User: The target is a bacterial toxin: MPPPKIYNWNADKNQLLLKERGISFERIVFEISLGNELDVVLHPNQEKYPGQMISMVEVDGYICAVPFVETDSEIFLKTIIPSRKATKTYRSKS

The starting binder is a nanobody: QVQLQESGGGLVQAGGSLRLSCAASRSIDDFRYFNWYRQPPGMQRELVATISRAGTGTYADSVKGRFTISRDRARNTVYLQMNSLKPEDTGVYYCNAELMDAPRLVHLSYWGQGTQVTVSS

Co-folded model of the target and the binder:
């Protein structure tokens, strides 16, 4: 059994996201645990952001793009970007 | 327990094609995504392609238009079709997959043993 990877994030960023957008990284992890991660894609600029991926997570009928990086033990969530484009793309699929 | 087994590597002339397979010991629908990584000789391992549970394939710029990631759910297998191969595609190719342990809110990452791809000029 491989060692688990745990979620982490910058605490100040999390507080800012909660204050300004009403959504936290804890909410994102909760939604992923319920099966609301609709897609995972490679960051389009792998030269600048090697290994970075983007999780597409449904929250309250809206799709959030959540860029993240991983190590052997950690999944680090970078930010939460509500996306009208992603919402249009994934709304008919959910 | 999860096992990932790669196959399909070998020696091929530049411009040729290979198809790599990654057979999983359980339903591939249980995984968040599958990756193909490669490690060129003397270099760090690099992410090449990803296929999500939704079936979306995404690629590193160096392989776009030449490589295609796909899956066969009935056979619990993920594929990497590699066309127009170049000597710089030479390396060990690894299958990697991640599944969520939802009750613990953690992820478990699994790797295959790797398969060698050698592209001669």
């Amino acid at each position: 059994m491989p060692p688990p990877k745990i979620y982490n994030w910058n605490a100040d960023k999390n507080q800012l996201l909660l204050k300004e957008r009403g959504i936290s990284f804890e909410r994102i992890v909760f939604e992923i645990s319920l099966g609301n991660e609709l897609d995972v894609v490679l960051h389009p600029n792998q030269e600048k952001y090697p290994g970075q991926m983007i999780s597409m997570v449904e929250v309250d009928g809206y799709i959030c793009a959540v860029p993240f990086v991983e190590t052997d033990s950690e999944i680090f969530l970078k930010t939460i970007i509500p996306s009208r484009k992603a919402t249009k793309t994934y709304r008919s699929k959910s | 327990q999860v096992q990932l087994q790669e196959s399909g590597g070998g020696l091929v002339q530049a411009g040729g094609s290979l198809r790599l397979s990654c057979a999983a010991s359980r339903s591939i629908d249980d995984f968040r995504y599958f990756n193909w990584y490669r490690q060129p000789p003397g270099m760090q391992r690099e992410l090449v392609a990803t296929i999500s549970r939704a079936g979306t394939g995404t690629y590193a710029d160096s392989v776009k238009g030449r490589f295609t990631i796909s899956r066969d759910r009935a056979r619990n297998t993920v594929y990497l079709q590699m066309n127009s191969l170049k000597p710089e595609d030479t390396g060990v190719y690894y299958c990697n997959a991640e599944l969520m342990d939802a009750p613990r809110l953690v992820h478990l990452s699994y790797w295959g043993q790797g398969t060698q791809v050698t592209v001669s000029s």

How does it sit?

Reply: Every structure and binding outcome here is a computed prediction, not a measurement. Numbering runs sequentially along each chain, without an antibody scheme. CDR1's R32 forms salt bridges with target E37 and E70, CDR2 lies along the target's D39 to L42 stretch, and CDR3 covers its N-terminal residues and the helix bearing V29, I32 and S33. This design is the first incumbent, the best so far, on which each round builds.

User: Binder H107 pairs backbones with target K5, hydrogen-bonds to Y7 and packs against Y7 and I75. Would H107L make the complex more or less stable?

Reply: Less stable, as modelled. Leucine keeps the backbone pairing and packing but loses the Y7 hydrogen bond. Its branched bulk may fit this spot poorly.

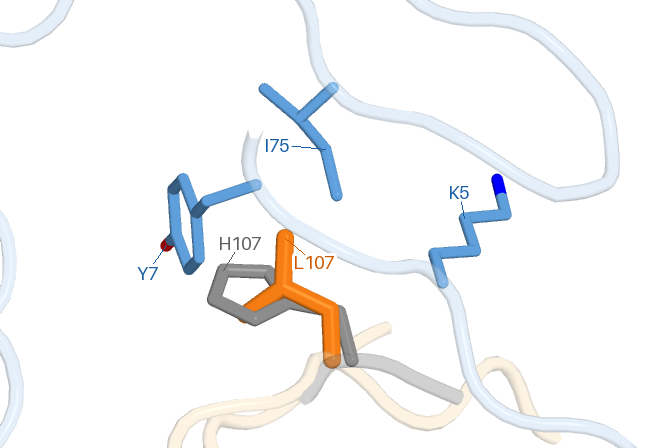
H107L beside target K5, Y7 and I75, with the old side chain gray, the new orange and the target blue. The close-ups each come from a single predicted structure, whose polar contacts are dashed; the text goes by what most predictions agree on, which may be fewer bonds.

User: Y33 packs against target V40 and M53 and hydrogen-bonds to E70; S52 bonds to D39 and touches V40. Does Y33G/S52V outperform the incumbent?

Reply: No, it is predicted to underperform. Glycine makes no steady contact, valine touches D39 and V40 without the hydrogen bond, and the pose shifts. Either loss could be responsible.

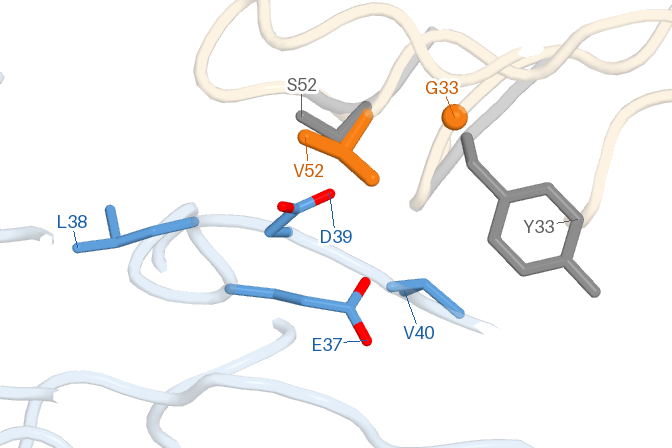
Y33G/S52V near target D39 and V40, with the old binder laid onto the new pose.

User: Does R32F, replacing the arginine that bridges to target E37 and E70, push affinity up or down?

Reply: Sharply down, in the prediction. Phenylalanine packs against target I32 and E37 but forms no salt bridge. This acidic patch probably wants a positive charge.

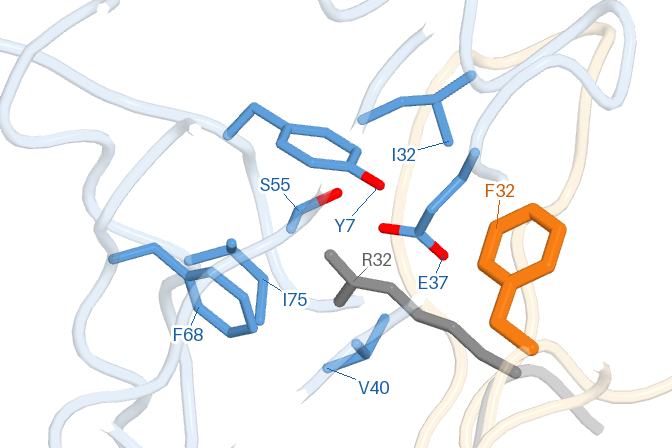
R32F near target I32 and E37.

User: A102 only grazes target S33. Would A102S make the binder better?

Reply: Probably, yes: it is predicted to bind better and becomes the incumbent. Serine also just grazes S33, so the contacts leave the gain unexplained.

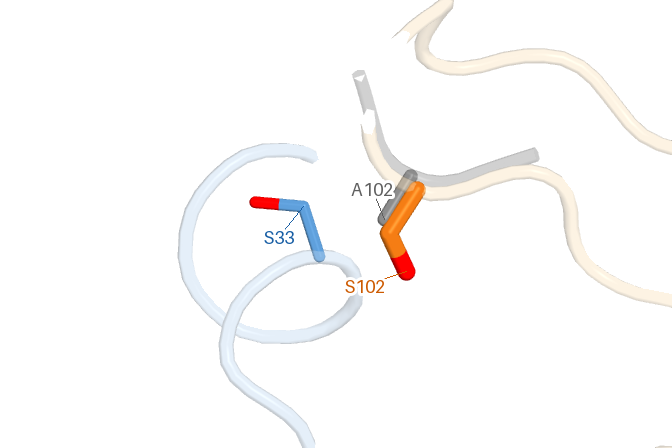
A102S beside target S33.

User: Back at H107, against target K5, Y7 and I75, how does H107A compare with the incumbent?

Reply: It comes out ahead in predicted affinity and is carried forward. Alanine retains the backbone pairing and packing. Binder R32 now hydrogen-bonds to target Y7 and Y33 reaches F68, though both lose E70. A small side chain may give its neighbours room to settle.

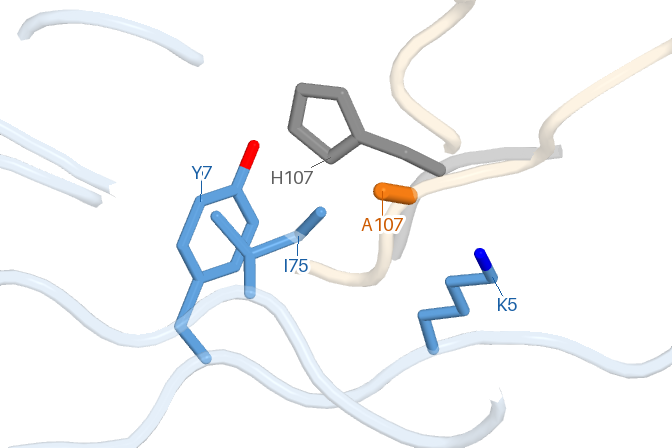
H107A beside target K5, Y7 and I75.

User: In this incumbent, S102 hydrogen-bonds to target S33's backbone, and A107 sits against Y7 and I75. Is the complex more or less stable with S102A/A107M?

Reply: Much less stable, by prediction. The S33 bond disappears, methionine misses Y7, and binder R32 loses its Y7 bond. Crowding at 107 is plausible, but the round also undoes the helpful serine.

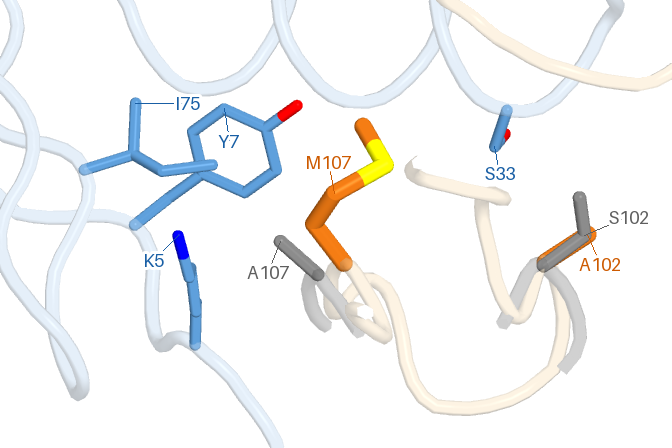
S102A/A107M with target K5, Y7, S33 and I75.

User: L105 rests on target V29, and Y110 on P2. Does L105I/Y110L beat the incumbent?

Reply: No, its computed binding is far worse. Isoleucine leaves V29 and merely brushes Y7, while leucine hardly reaches P2. Shape seems to matter beyond hydrophobicity, though the two effects cannot be separated.

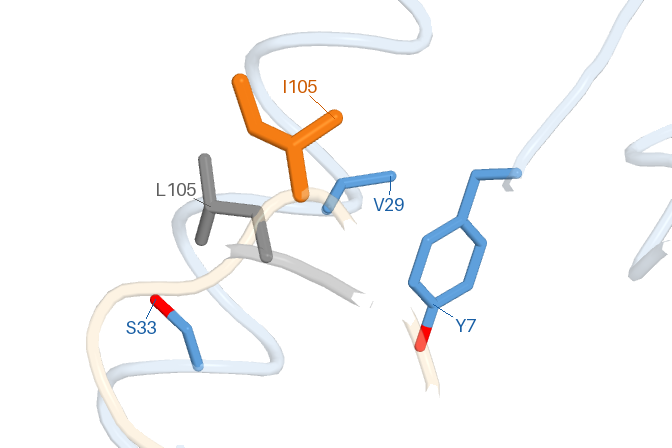
L105I near target Y7, V29 and S33.

User: Does Y110F alone, at that contact with target P2, move affinity up or down?

Reply: Neither, the prediction suggests, so tyrosine stays. Phenylalanine still packs against P2. Aromatic rings stack well on proline, and the hydroxyl appears dispensable.

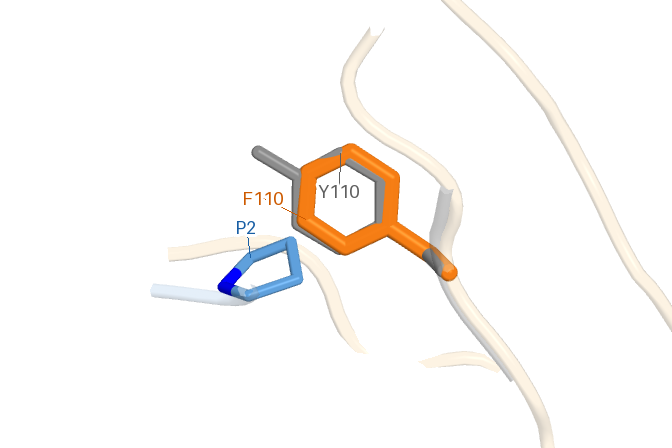
Y110F against target P2.

User: N35 makes only glancing contact with target M53. Would N35I improve the binder?

Reply: Probably not; predicted binding looks unchanged, and the incumbent stays. Isoleucine packs against M53, but binder Y33 and L47 lose that contact, so it may simply trade one contact for others.

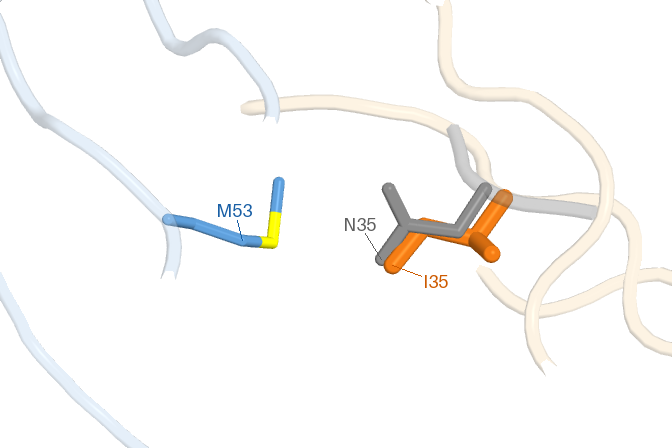
N35I beside target M53.

User: How does N35F, at the same spot by target M53, compare?

Reply: It falls short of the incumbent in the prediction. The ring reaches M53, while binder Y33, L47 and T50 all lose it. Phenylalanine is probably too large to share that surface.

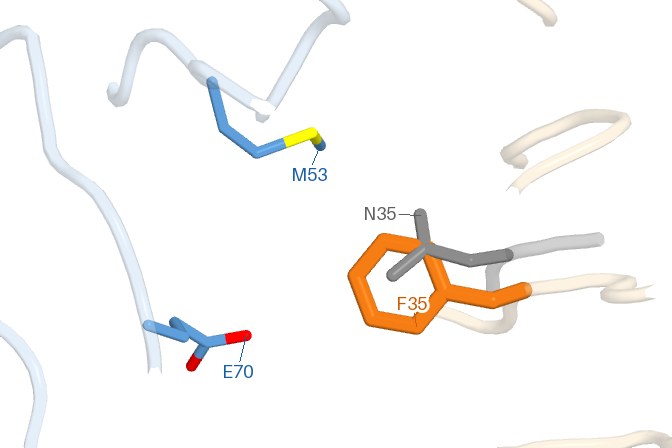
N35F near target M53 and E70.

User: M100 packs against target Y7, I32 and S33, and A107 against Y7 and I75. Would M100N/A107H stabilize or destabilize the complex?

Reply: Destabilize it, as computed. Asparagine scarcely touches I32, and histidine bonds to Y7 again while binder R32 loses that bond. Lost hydrophobic packing may contribute, but the round also reverses a favorable substitution.

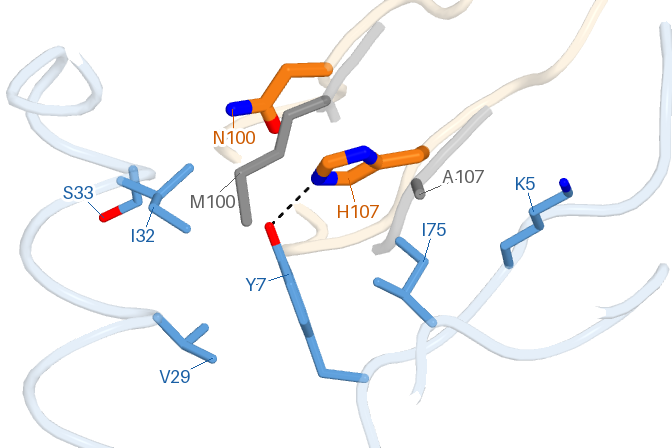
M100N/A107H with target K5, Y7, I32, S33 and I75.

User: R32 now bonds to target Y7, packs against I32 and bridges to E37. Does R32L outperform the incumbent?

Reply: No, it is predicted to fall far behind. Only the I32 packing survives. As with phenylalanine, a hydrophobic side chain apparently cannot replace the charge facing E37.

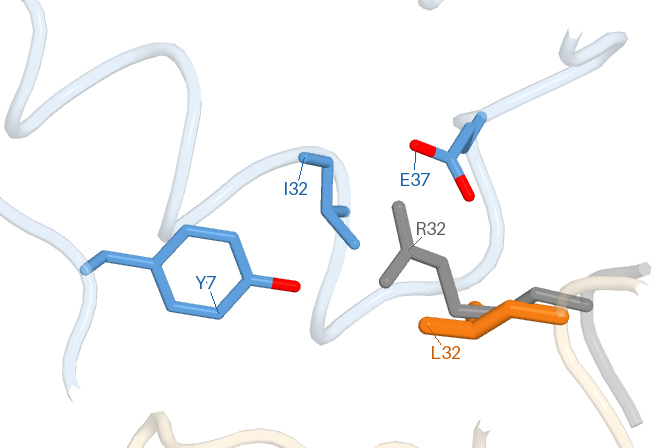
R32L near target Y7, I32 and E37.

User: T58 touches target V41 and hydrogen-bonds to L42's backbone; V106 touches P4. Which way does T58S/V106L push affinity?

Reply: Up, in the prediction, making this the incumbent. Serine preserves threonine's contacts, and leucine reaches target I6 as well as P4. That extra hydrophobic packing is a plausible cause, but neither substitution is tested alone.

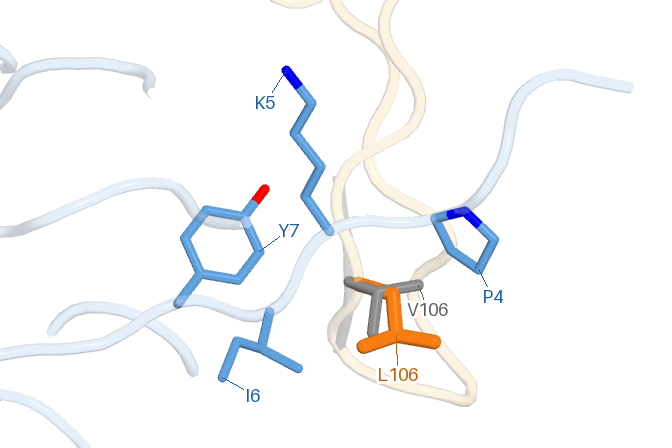
V106L beside target P4 and I6.

User: S109 hydrogen-bonds to target E70. Would S109Y make a better binder?

Reply: Probably not; it looks far worse in the model. Tyrosine packs against E70 and I75 without that hydrogen bond. The ring is likely too bulky here.

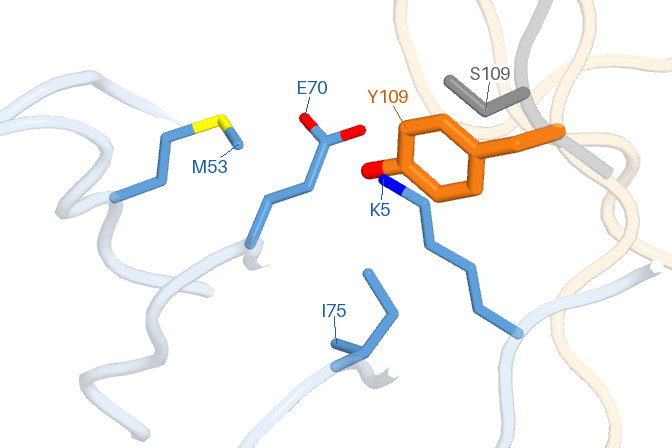
S109Y near target E70 and I75.

User: And how does S109N compare, replacing the same partner of target E70?

Reply: It closely matches the incumbent's predicted affinity, so serine stays. Asparagine packs against E70, again without the hydrogen bond. That bond seems inessential, pointing to size or shape as tyrosine's problem.

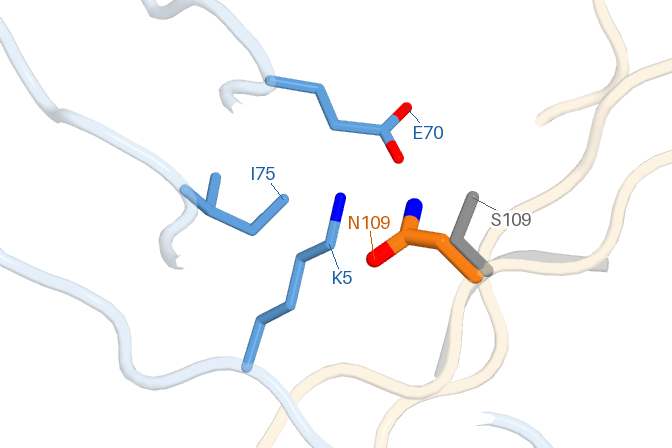
S109N near target K5, E70 and I75.

User: S102 now only brushes target S33, while S109 bonds to E70. Is the complex more or less stable with S102D/S109T?

Reply: Far less stable, as modelled. Aspartate has no lasting target contact, and threonine bonds to K5 instead of E70. The new charge or the added branching could be responsible; the contacts do not settle it.

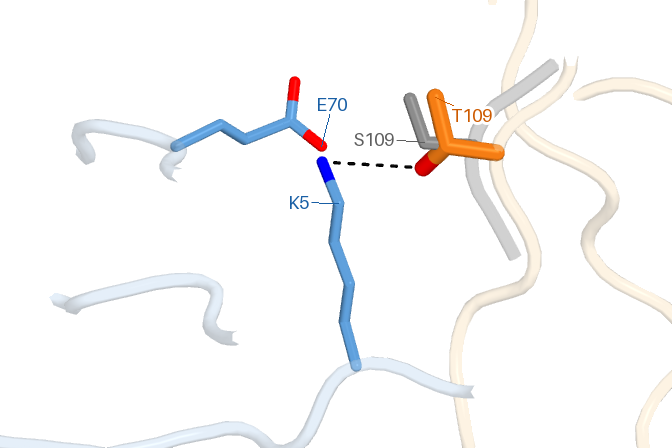
S109T near target K5 and E70.

User: R32 touches target I32 and bridges to E37; A54 skims L38 and D39. Does R32P/A54S outperform the incumbent?

Reply: No, it is predicted to do far worse, and no reliable binding arrangement emerges. Proline removes the charge and may distort CDR1, consistent with the other R32 losses, though A54S's share is unknown.

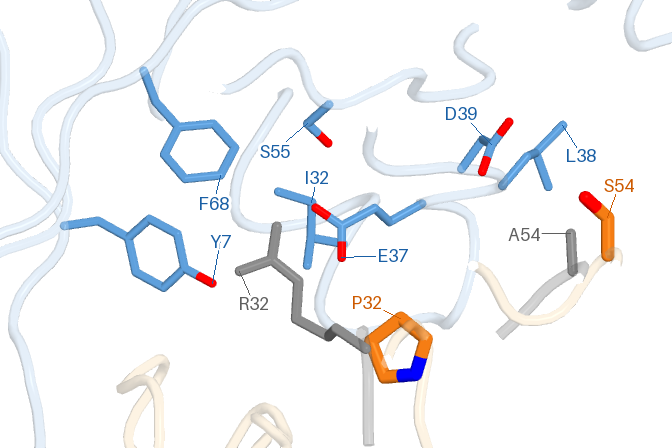
R32P/A54S near target I32, E37, L38 and D39.

User: S58 touches target V41 and bonds to L42's backbone; L105 rests on V29. Does S58E/L105T raise or lower affinity?

Reply: It greatly lowers predicted affinity, and the binder's placement is too uncertain to read contacts. Glutamate may suit the snug backbone contact poorly, or threonine may be too short and polar for V29.

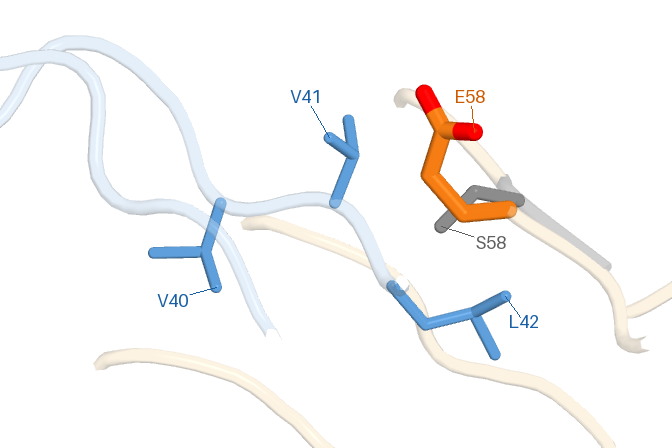
S58E near target V40, V41 and L42, with the variant laid onto the earlier design's pose.

User: Which design is best overall?

Reply: The one carrying T58S/A102S/V106L/H107A, predicted to bind far better than the start, with a confidently modelled interface: QVQLQESGGGLVQAGGSLRLSCAASRSIDDFRYFNWYRQPPGMQRELVATISRAGTGSYADSVKGRFTISRDRARNTVYLQMNSLKPEDTGVYYCNAELMDSPRLLALSYWGQGTQVTVSS

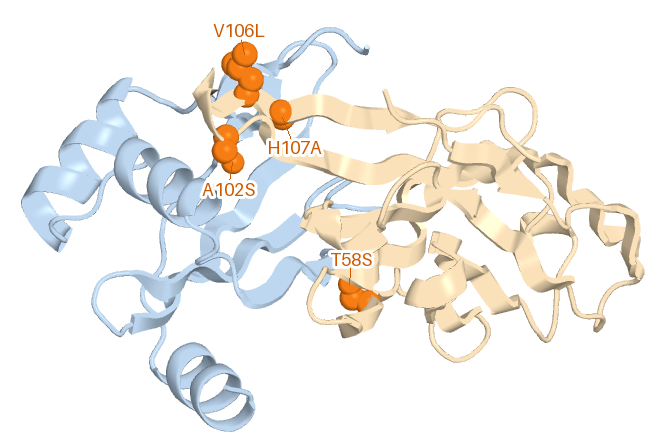
The final complex, target pale blue and binder pale orange, with side chains that differ from the start as orange spheres.

User: What does this target want from a binder?

Reply: The predictions favor arginine at binder 32, facing target E37, and a small residue at 107, whose backbone pairs with target K5. They favor hydrophobic CDR3 contacts: M100 and L105 on the target helix, L106 on P4 and I6, and an aromatic ring at 110 on P2. Binder Y33, L47 and T50 share target M53, while hydroxyls at 52, 56 and 58 bond to target D39 and the L42 backbone. Serine suits 102, and serine or asparagine suits 109.

They disfavor hydrophobic replacements for R32, leucine or histidine at 107, and large rings at 35 or 109. The preferences at 33, 52, 58, 100, 105 and 106 are less certain, since those positions change only in pairs, and the roles of 47, 50 and 56 rest on modelled contacts alone.